# Reshaping a nanobody interface with a Marinobacteraceae antitoxin protein

The starting design is a 120-residue nanobody that sits against helices and loops of its target, using all three CDRs and part of its framework. The target is an antitoxin Xre/MbcA/ParS-like toxin-binding domain-containing protein from Marinobacteraceae, or possibly one domain of it.

Target sequence: MPDQTEPNNTGVPESGDVNFPGQQSLSELKSVVWSEALDLFEGNEKEAREWMSRNRPFLGNMAPEDMLDSHENIHRLRCFIQQIQRGVLP

Starting nanobody: DVQLVESGGGLVQPGGSLRLSCAASGFTISDYRMGWFRQAPGKEREFIGSISAIGGSTFYAVSEKGRFTISRDNSKNTLYLQMNSLRPEDTAVYYCAAQPNNPRSDLDYWGQGTLVTVSS

Predicted complex (target, then binder):
């Protein structure tokens, strides 16, 4: 049984707007992006950090780390990373 | 082998429109992020915008909002740049490029460019 059907209709500050895990803050999304970047490099933190720090022509000459300032830029960056992952995995 | 060939450049009046094409061979453009860039005389190459592989999501440089549209026709393996409300400062050589799916690569494939001149 889902726990959130009845227990969350009271003292929880809800909220038909349940602050469910899918409604993520910029801080949470930054963590997700860093995890996705690590996956591009098979867990190599040094390579992932270098990749995140370099200005990229296809990202408008922005470094990926500078795109963590808004939900829109994070969405675009995550799509960018996912495209790379699909091309690497046949 | 892999080749990108831009075409459609030329002389156009201010306020006019122009559609550039980038014909790709040796790879399928829907598998790559494709982009348009330009380089004006004496300036560094400037990013215009890009279109994602599957899904076709577009991303534009802030300076180009509203005037330029990127699209593609997968059946013709061709990328397009529609440019409207052209201004003299849009004069440049326009390049298309394909971003490889290897995260350790920067850019592998560039076209030779097509010249756009906007002059009254």

All structures here come from modelling, and every effect on binding is computed from them rather than measured. Residues are numbered sequentially along each chain, not by an antibody scheme.

The target's Phe58 is surrounded by the binder's Arg33, Phe37, Phe47, Ser50, Ala97 and Gln99. Binder Arg33 and the backbone at Ala53 hydrogen-bond to target Gln83, while binder Phe59 rests against target Arg76. In CDR3, Pro103 and Arg104 cover target Phe41, and Arg104 forms a salt bridge with target Glu47.

Every change is made in the nanobody, on the best design so far, which I call the template.

## 1. Positions 32 and 33

Changing tyrosine 32 to proline and arginine 33 to tyrosine leaves predicted binding about the same, so the template stays. In CDR1, position 32 has no stable target contact either way. Tyr33 keeps arginine's packing against target Phe58 and Phe80, and leans on target Gln83 instead of hydrogen-bonding to it, apparently an even trade.

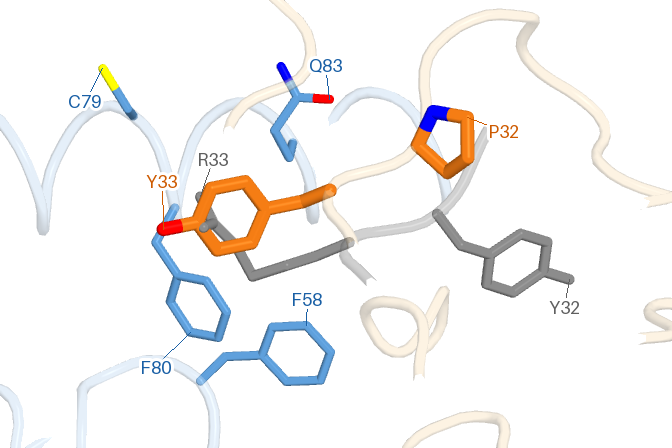
Arginine 33 to tyrosine and tyrosine 32 to proline near target Phe58, Phe80 and Gln83, with old side chains gray, new ones orange and target residues blue. Each close-up shows one of several predicted models, with close polar atoms joined by dashes; the text goes by what most predictions agree on, which may be fewer bonds.

## 2. Positions 54 and 107

With isoleucine 54 to tyrosine and leucine 107 to tryptophan, the modelled interaction gets weaker. Binder Ile54 only grazes target Arg86, and Leu107 has no consistent partner. The variant cannot be placed reliably, so contacts do not explain the loss, though the larger rings may be hard to accommodate.

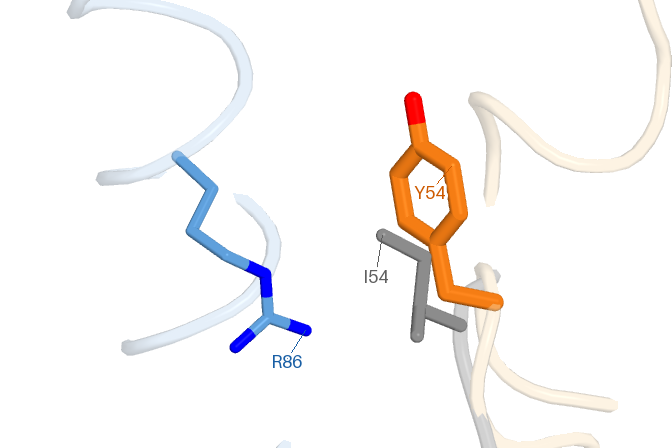
Isoleucine 54 to tyrosine beside target Arg86, with the variant overlaid on the template's pose.

## 3. Positions 33 and 53

Arginine 33 to glutamate with alanine 53 to serine is predicted to boost binding greatly. Glu33 still touches target Phe58 and forms a salt bridge with target Arg76, replacing a like charge with an opposite one. Position 33 gives up its hydrogen bond to target Gln83, but Ser53 adds one alongside the existing backbone bond, and binder Ile54 now packs there too. Either change could carry the gain, and both enter the template.

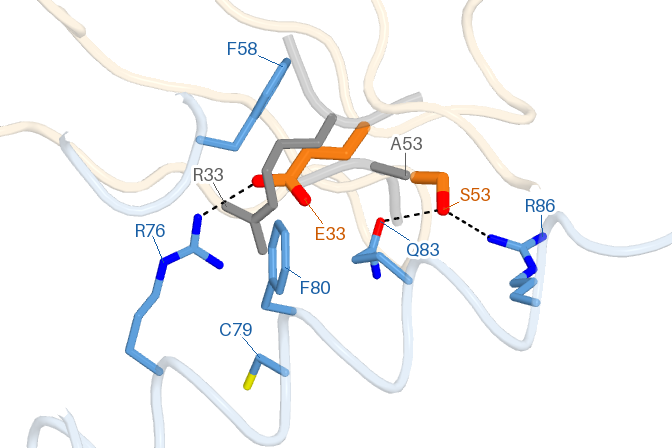
Arginine 33 to glutamate and alanine 53 to serine among target Phe58, Arg76 and Gln83.

## 4. Positions 53 and 97

This variant takes serine 53 to arginine and alanine 97 to leucine, and is expected to reduce affinity sharply. In the template, Ser53 bonds twice to target Gln83 and Ala97 lies against target Phe58. No trustworthy pose emerges afterwards, so crowding at these small residues' sites is only a guess.

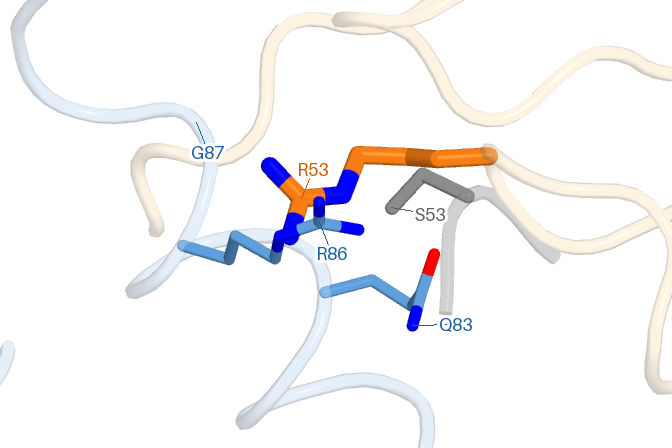
Serine 53 to arginine, superimposed on the template's pose near target Gln83, Arg86 and Gly87.

## 5. Positions 53 and 104

The next changes are serine 53 to glutamine and arginine 104 to isoleucine, and the modelled interaction gets much weaker. The template's Arg104 bridges to target Glu42 and Glu47, which an uncharged isoleucine cannot do. Glutamine may also be too long to reproduce serine's bonding. With no dependable pose, both explanations remain tentative.

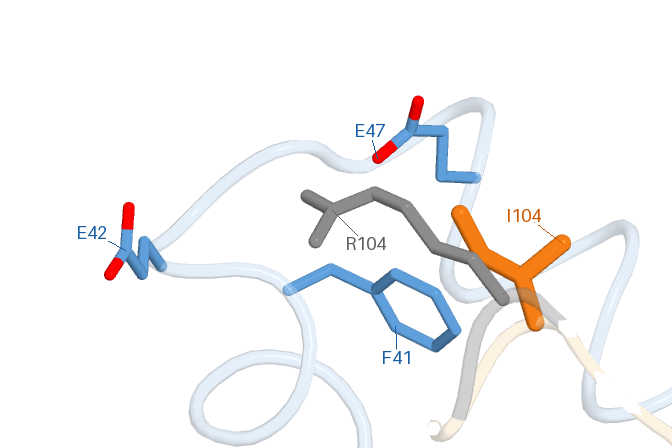
Arginine 104 to isoleucine by target Phe41, Glu42 and Glu47.

## 6. Positions 30 and 108

Serine 30 to aspartate plus aspartate 108 to leucine is expected to enhance affinity. Asp108 has no lasting target contact, whereas Leu108 settles against target Pro57 and Phe58, a nonpolar surface suited to leucine. Binder Asp31 also gains a backbone hydrogen bond to target Gln83, and binder Asp106 a salt bridge with target Arg56. Position 30 stays unengaged, making leucine the likelier contributor, although it is not tested alone. Both changes carry forward.

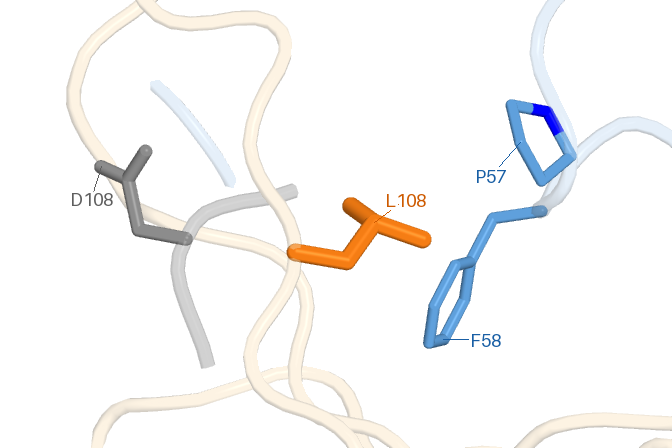
Aspartate 108 to leucine next to target Pro57 and Phe58.

## 7. Positions 33 and 99

Taking glutamate 33 to arginine and glutamine 99 to glutamate leaves expected affinity roughly level, and the template is kept. The salt bridge to target Arg76 disappears, and Glu99 touches target Phe58 but not Phe80. However, the binder shifts, so that its Arg33, Ser50 and Ser57 hydrogen-bond to target Gln83 in place of Asp31 and Ser53. That rearrangement may offset the losses.

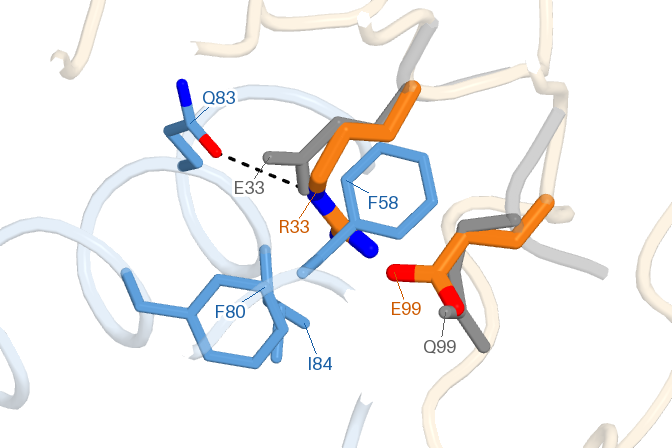
Glutamate 33 to arginine and glutamine 99 to glutamate near target Phe58, Phe80 and Gln83, with the old binder overlaid on the new pose.

## 8. Positions 59 and 99

Pairing phenylalanine 59 to isoleucine with glutamine 99 to glutamate is predicted to diminish binding severely. Binder Ile59 still meets target Arg76 but exchanges target Cys79 for target Leu59. Glu99 lies against target Phe58, Phe80 and Ile84, and binder Leu108 leaves target Pro57. A charge in such greasy surroundings could be costly, but variant 7 tolerates it in a shifted pose, and the lost ring may matter too.

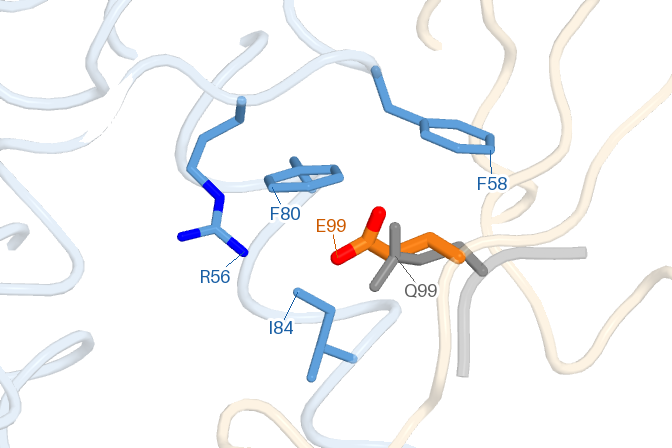
Glutamine 99 to glutamate among target Arg56, Phe58, Phe80 and Ile84.

## 9. Positions 33 and 104

When glutamate 33 to arginine comes with arginine 104 to tyrosine, the modelled interaction gets far weaker. Tyr104 contacts target Phe41 and Glu47 but cannot form arginine's salt bridges. Target Arg76 loses its bonds to binder positions 33 and 50, and target Gln83 its bonds to the backbone at binder Asp31 and Ser53. Unlike in variant 7, no replacement hydrogen bonds to Gln83 appear, which may deepen the loss.

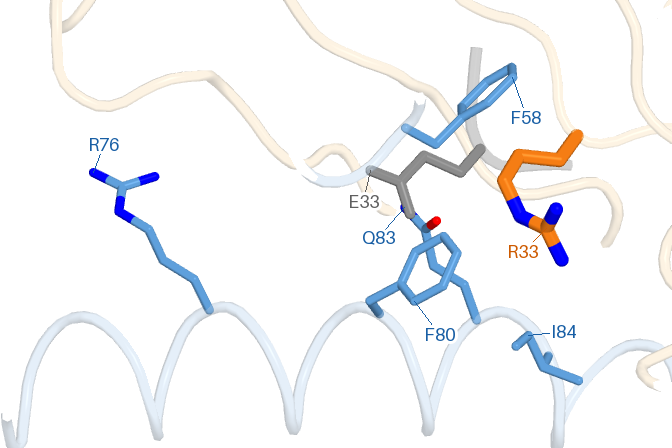
Glutamate 33 to arginine with target Phe58, Arg76, Phe80 and Gln83.

## 10. Positions 31 and 103

Aspartate 31 to tyrosine and proline 103 to glycine together are expected to reduce affinity greatly. Tyr31 merely brushes target Gly87, giving up a backbone bond to target Gln83 and a salt bridge with target Arg86. Glycine keeps little of proline's packing against target Leu40, Phe41 and Ile84. It may also loosen CDR3, which would fit neighbouring Arg104 losing its bridge to target Glu47.

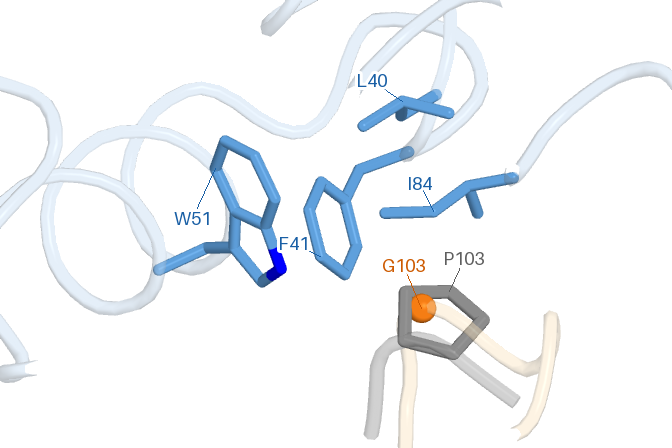
Proline 103 to glycine beside target Leu40, Phe41, Trp51 and Ile84.

## 11. Positions 32 and 52

With tyrosine 32 to threonine and serine 52 to asparagine, the modelled interaction gets stronger. Both old residues only skim target Gln83. Asn52 now packs against it, while Thr32 joins binder Val2 and Phe27 around target Leu89, perhaps because removing the bulky ring makes room. These gains seem to outweigh lost contacts, including that of binder Pro103 with target Ile84. The pair joins the template.

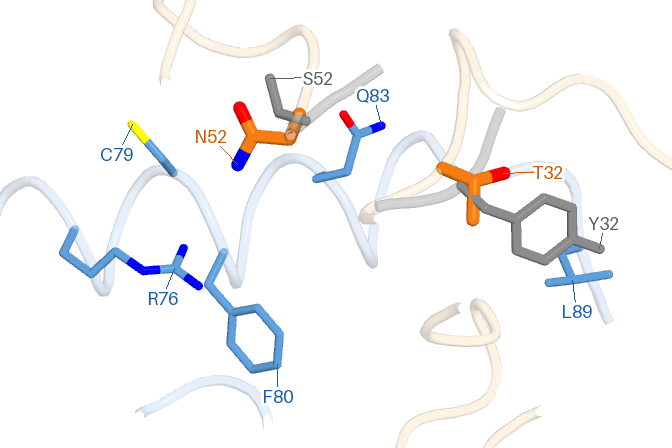
Serine 52 to asparagine and tyrosine 32 to threonine, with target residues including Gln83 and Leu89.

## 12. Positions 27 and 31

Changing phenylalanine 27 to leucine and aspartate 31 to threonine is predicted to diminish binding. Leu27 makes no firm contact with target Leu89, and binder Val2 and Thr32 lose it too, suggesting that the ring supports this cluster. Thr31 preserves the backbone bond to target Gln83 but not the contact with target Val88.

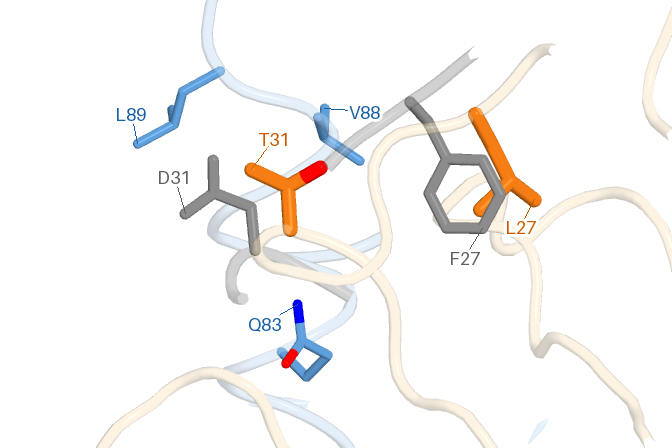
Aspartate 31 to threonine and phenylalanine 27 to leucine near target Gln83, Val88 and Leu89.

## 13. Positions 99 and 104

Here glutamine 99 to glutamate accompanies arginine 104 to tyrosine, and the pair is expected to reduce affinity. Glu99 keeps target Phe58 and Phe80 but loses Ile84. Tyr104 retains the packing against target Phe41 and Glu47 without the salt bridges to Glu42 and Glu47. The missing positive charge is a plausible cause, shared with variants 5 and 9.

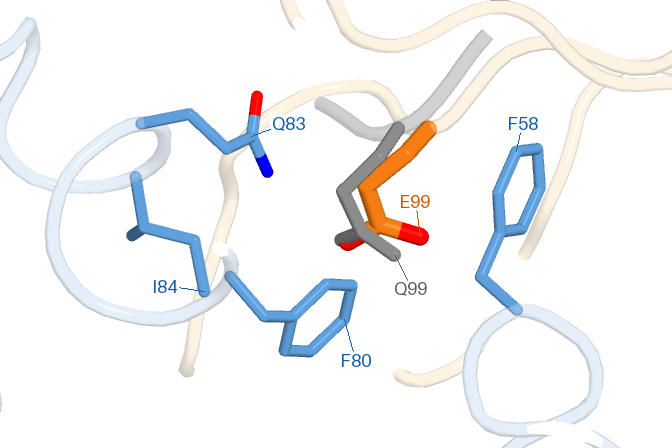
Glutamine 99 to glutamate by target Phe58, Phe80, Gln83 and Ile84.

## 14. Positions 33 and 53

After glutamate 33 to tryptophan and serine 53 to histidine, the modelled interaction gets much weaker. Trp33 covers target Phe58, Phe80 and Gln83 but offers target Arg76 no counter-charge. His53 touches target Gly87 instead of bonding to Gln83. The binder shifts, possibly to fit the extra bulk, and its Val2 and Phe27 come off target Leu89.

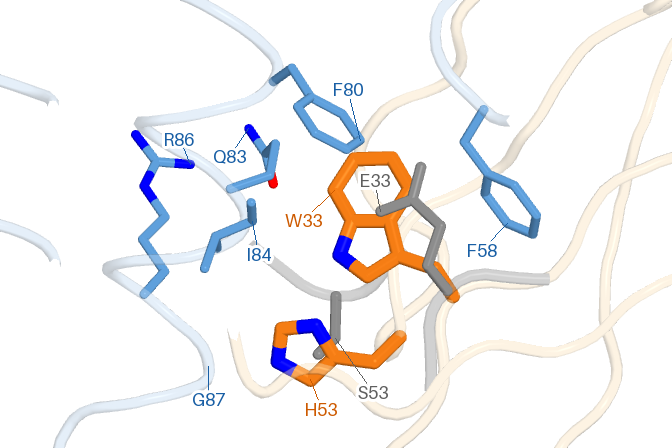
Glutamate 33 to tryptophan and serine 53 to histidine near target Phe58, Gln83 and Gly87, with the old binder superimposed on the new pose.

## 15. Positions 35 and 54

Glycine 35 to arginine with isoleucine 54 to tryptophan is predicted to diminish binding steeply. Gly35 sits just within reach of target Phe58, and binder Ile54 nestles against target Cys79, Gln82, Gln83 and Arg86. Both replacements are much larger and may clash, but the variant's placement is too uncertain to tell.

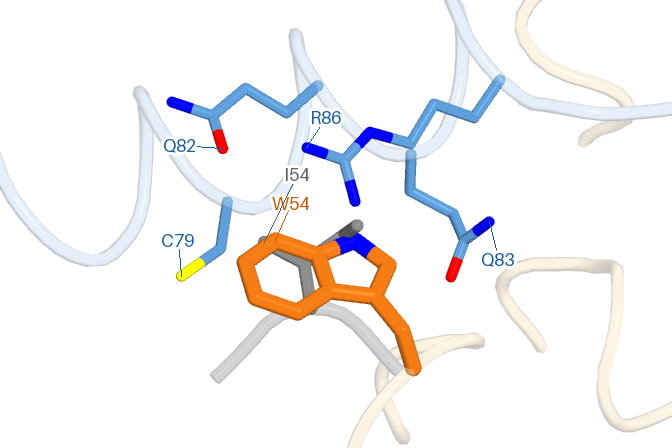
Isoleucine 54 to tryptophan, overlaid on the template's pose beside target Cys79, Gln82, Gln83 and Arg86.

## 16. Positions 50 and 106

A variant carrying serine 50 to leucine and aspartate 106 to tryptophan is expected to reduce affinity greatly. Leu50 still touches target Phe58 but has no hydroxyl for target Arg76. Trp106 simply rests on target Arg54, whereas aspartate forms salt bridges with both Arg54 and Arg56. Packing appears to be a poor substitute for polar partners at these arginines.

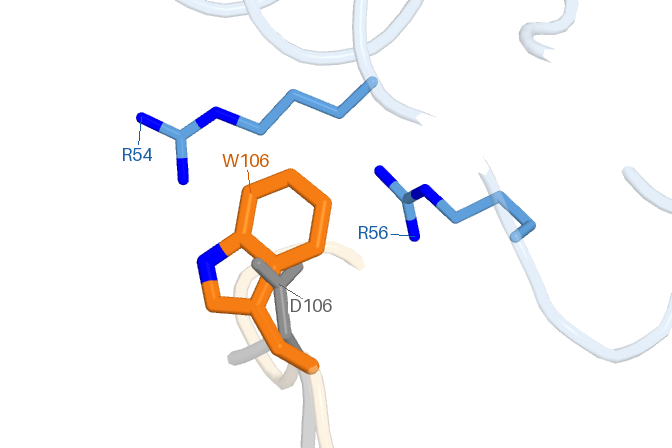
Aspartate 106 to tryptophan next to target Arg54 and Arg56.

## 17. Positions 31 and 33

Change aspartate 31 to histidine and glutamate 33 to phenylalanine, and the modelled interaction gets far weaker. His31 loses the backbone bond to target Gln83 and hardly reaches target Gly87 and Val88. Phe33 lies against target Phe58, Phe80 and Gln83 but cannot form the bridge to Arg76. Removing two acids near an arginine-bearing target helix may explain the drop.

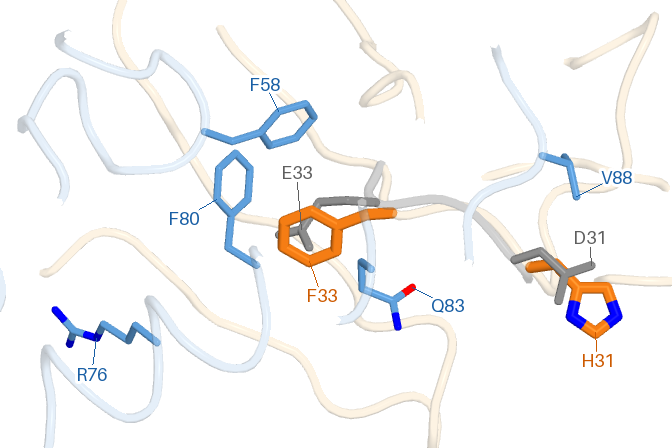
Glutamate 33 to phenylalanine and aspartate 31 to histidine among target Phe58, Arg76, Gln83 and Val88.

## 18. Positions 50 and 104

Serine 50 to valine combined with arginine 104 to isoleucine is predicted to diminish binding sharply. Val50 keeps target Phe58 and Ile104 keeps target Phe41, but the hydrogen bond to target Arg76 and the salt bridges to target Glu42 and Glu47 vanish. Both positions seem to need a side chain that packs and also makes polar bonds.

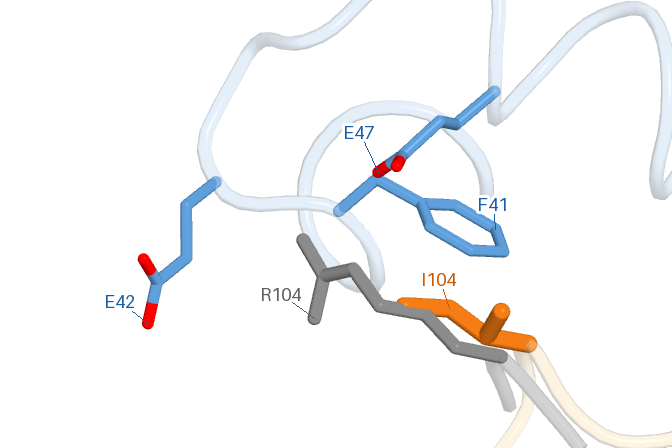
Arginine 104 to isoleucine alongside target Phe41, Glu42 and Glu47.

## What this target wants from a binder

The best design is variant 11, which is predicted to bind far more strongly than the start. It carries Asp30, Thr32, Glu33, Asn52, Ser53 and Leu108.

Final sequence: DVQLVESGGGLVQPGGSLRLSCAASGFTIDDTEMGWFRQAPGKEREFIGSINSIGGSTFYAVSEKGRFTISRDNSKNTLYLQMNSLRPEDTAVYYCAAQPNNPRSDLLYWGQGTLVTVSS

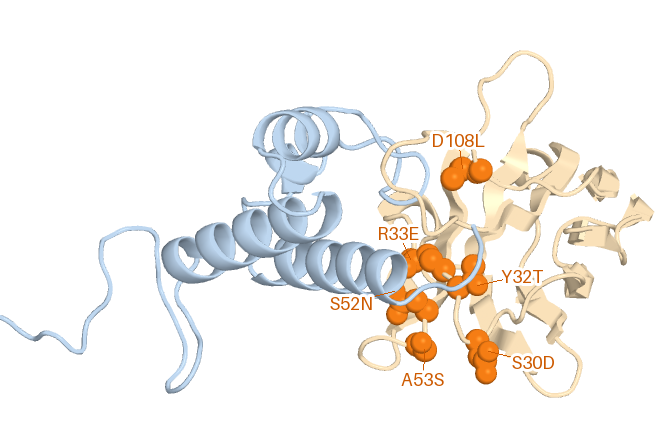
The whole final complex, with the target pale blue, the binder pale orange and side chains that differ from the start as orange spheres.

The predictions favor a largely nonpolar enclosure for target Pro57 and Phe58, built from binder Phe37, Phe47, Ala97 and Leu108, with neutral Gln99 alongside. They also favor binder Val2, Phe27, a compact Thr32 and Tyr109 around target Leu89, and binder Pro103 against target Leu40 and Phe41.

Around those patches, they favor complementary polar groups. Binder Glu33 and Ser50 meet target Arg76, binder Asp106 pairs with target Arg54 and Arg56, and binder Arg104 pairs with target Glu42 and Glu47. Target Gln83 is held by the binder's small Ser53 and the Asp31 backbone, with Asn52 and Ile54 packed beside it.

Because the changes come in pairs, single-position preferences are inferences, and variant 7 shows that losing Glu33 can be tolerated in a different pose. With that caution, the predictions favor avoiding bulky replacements at binder positions 35, 53, 54 and 97, glycine at 103, and hydrophobic or aromatic substitutes for the polar side chains at 50, 104 and 106.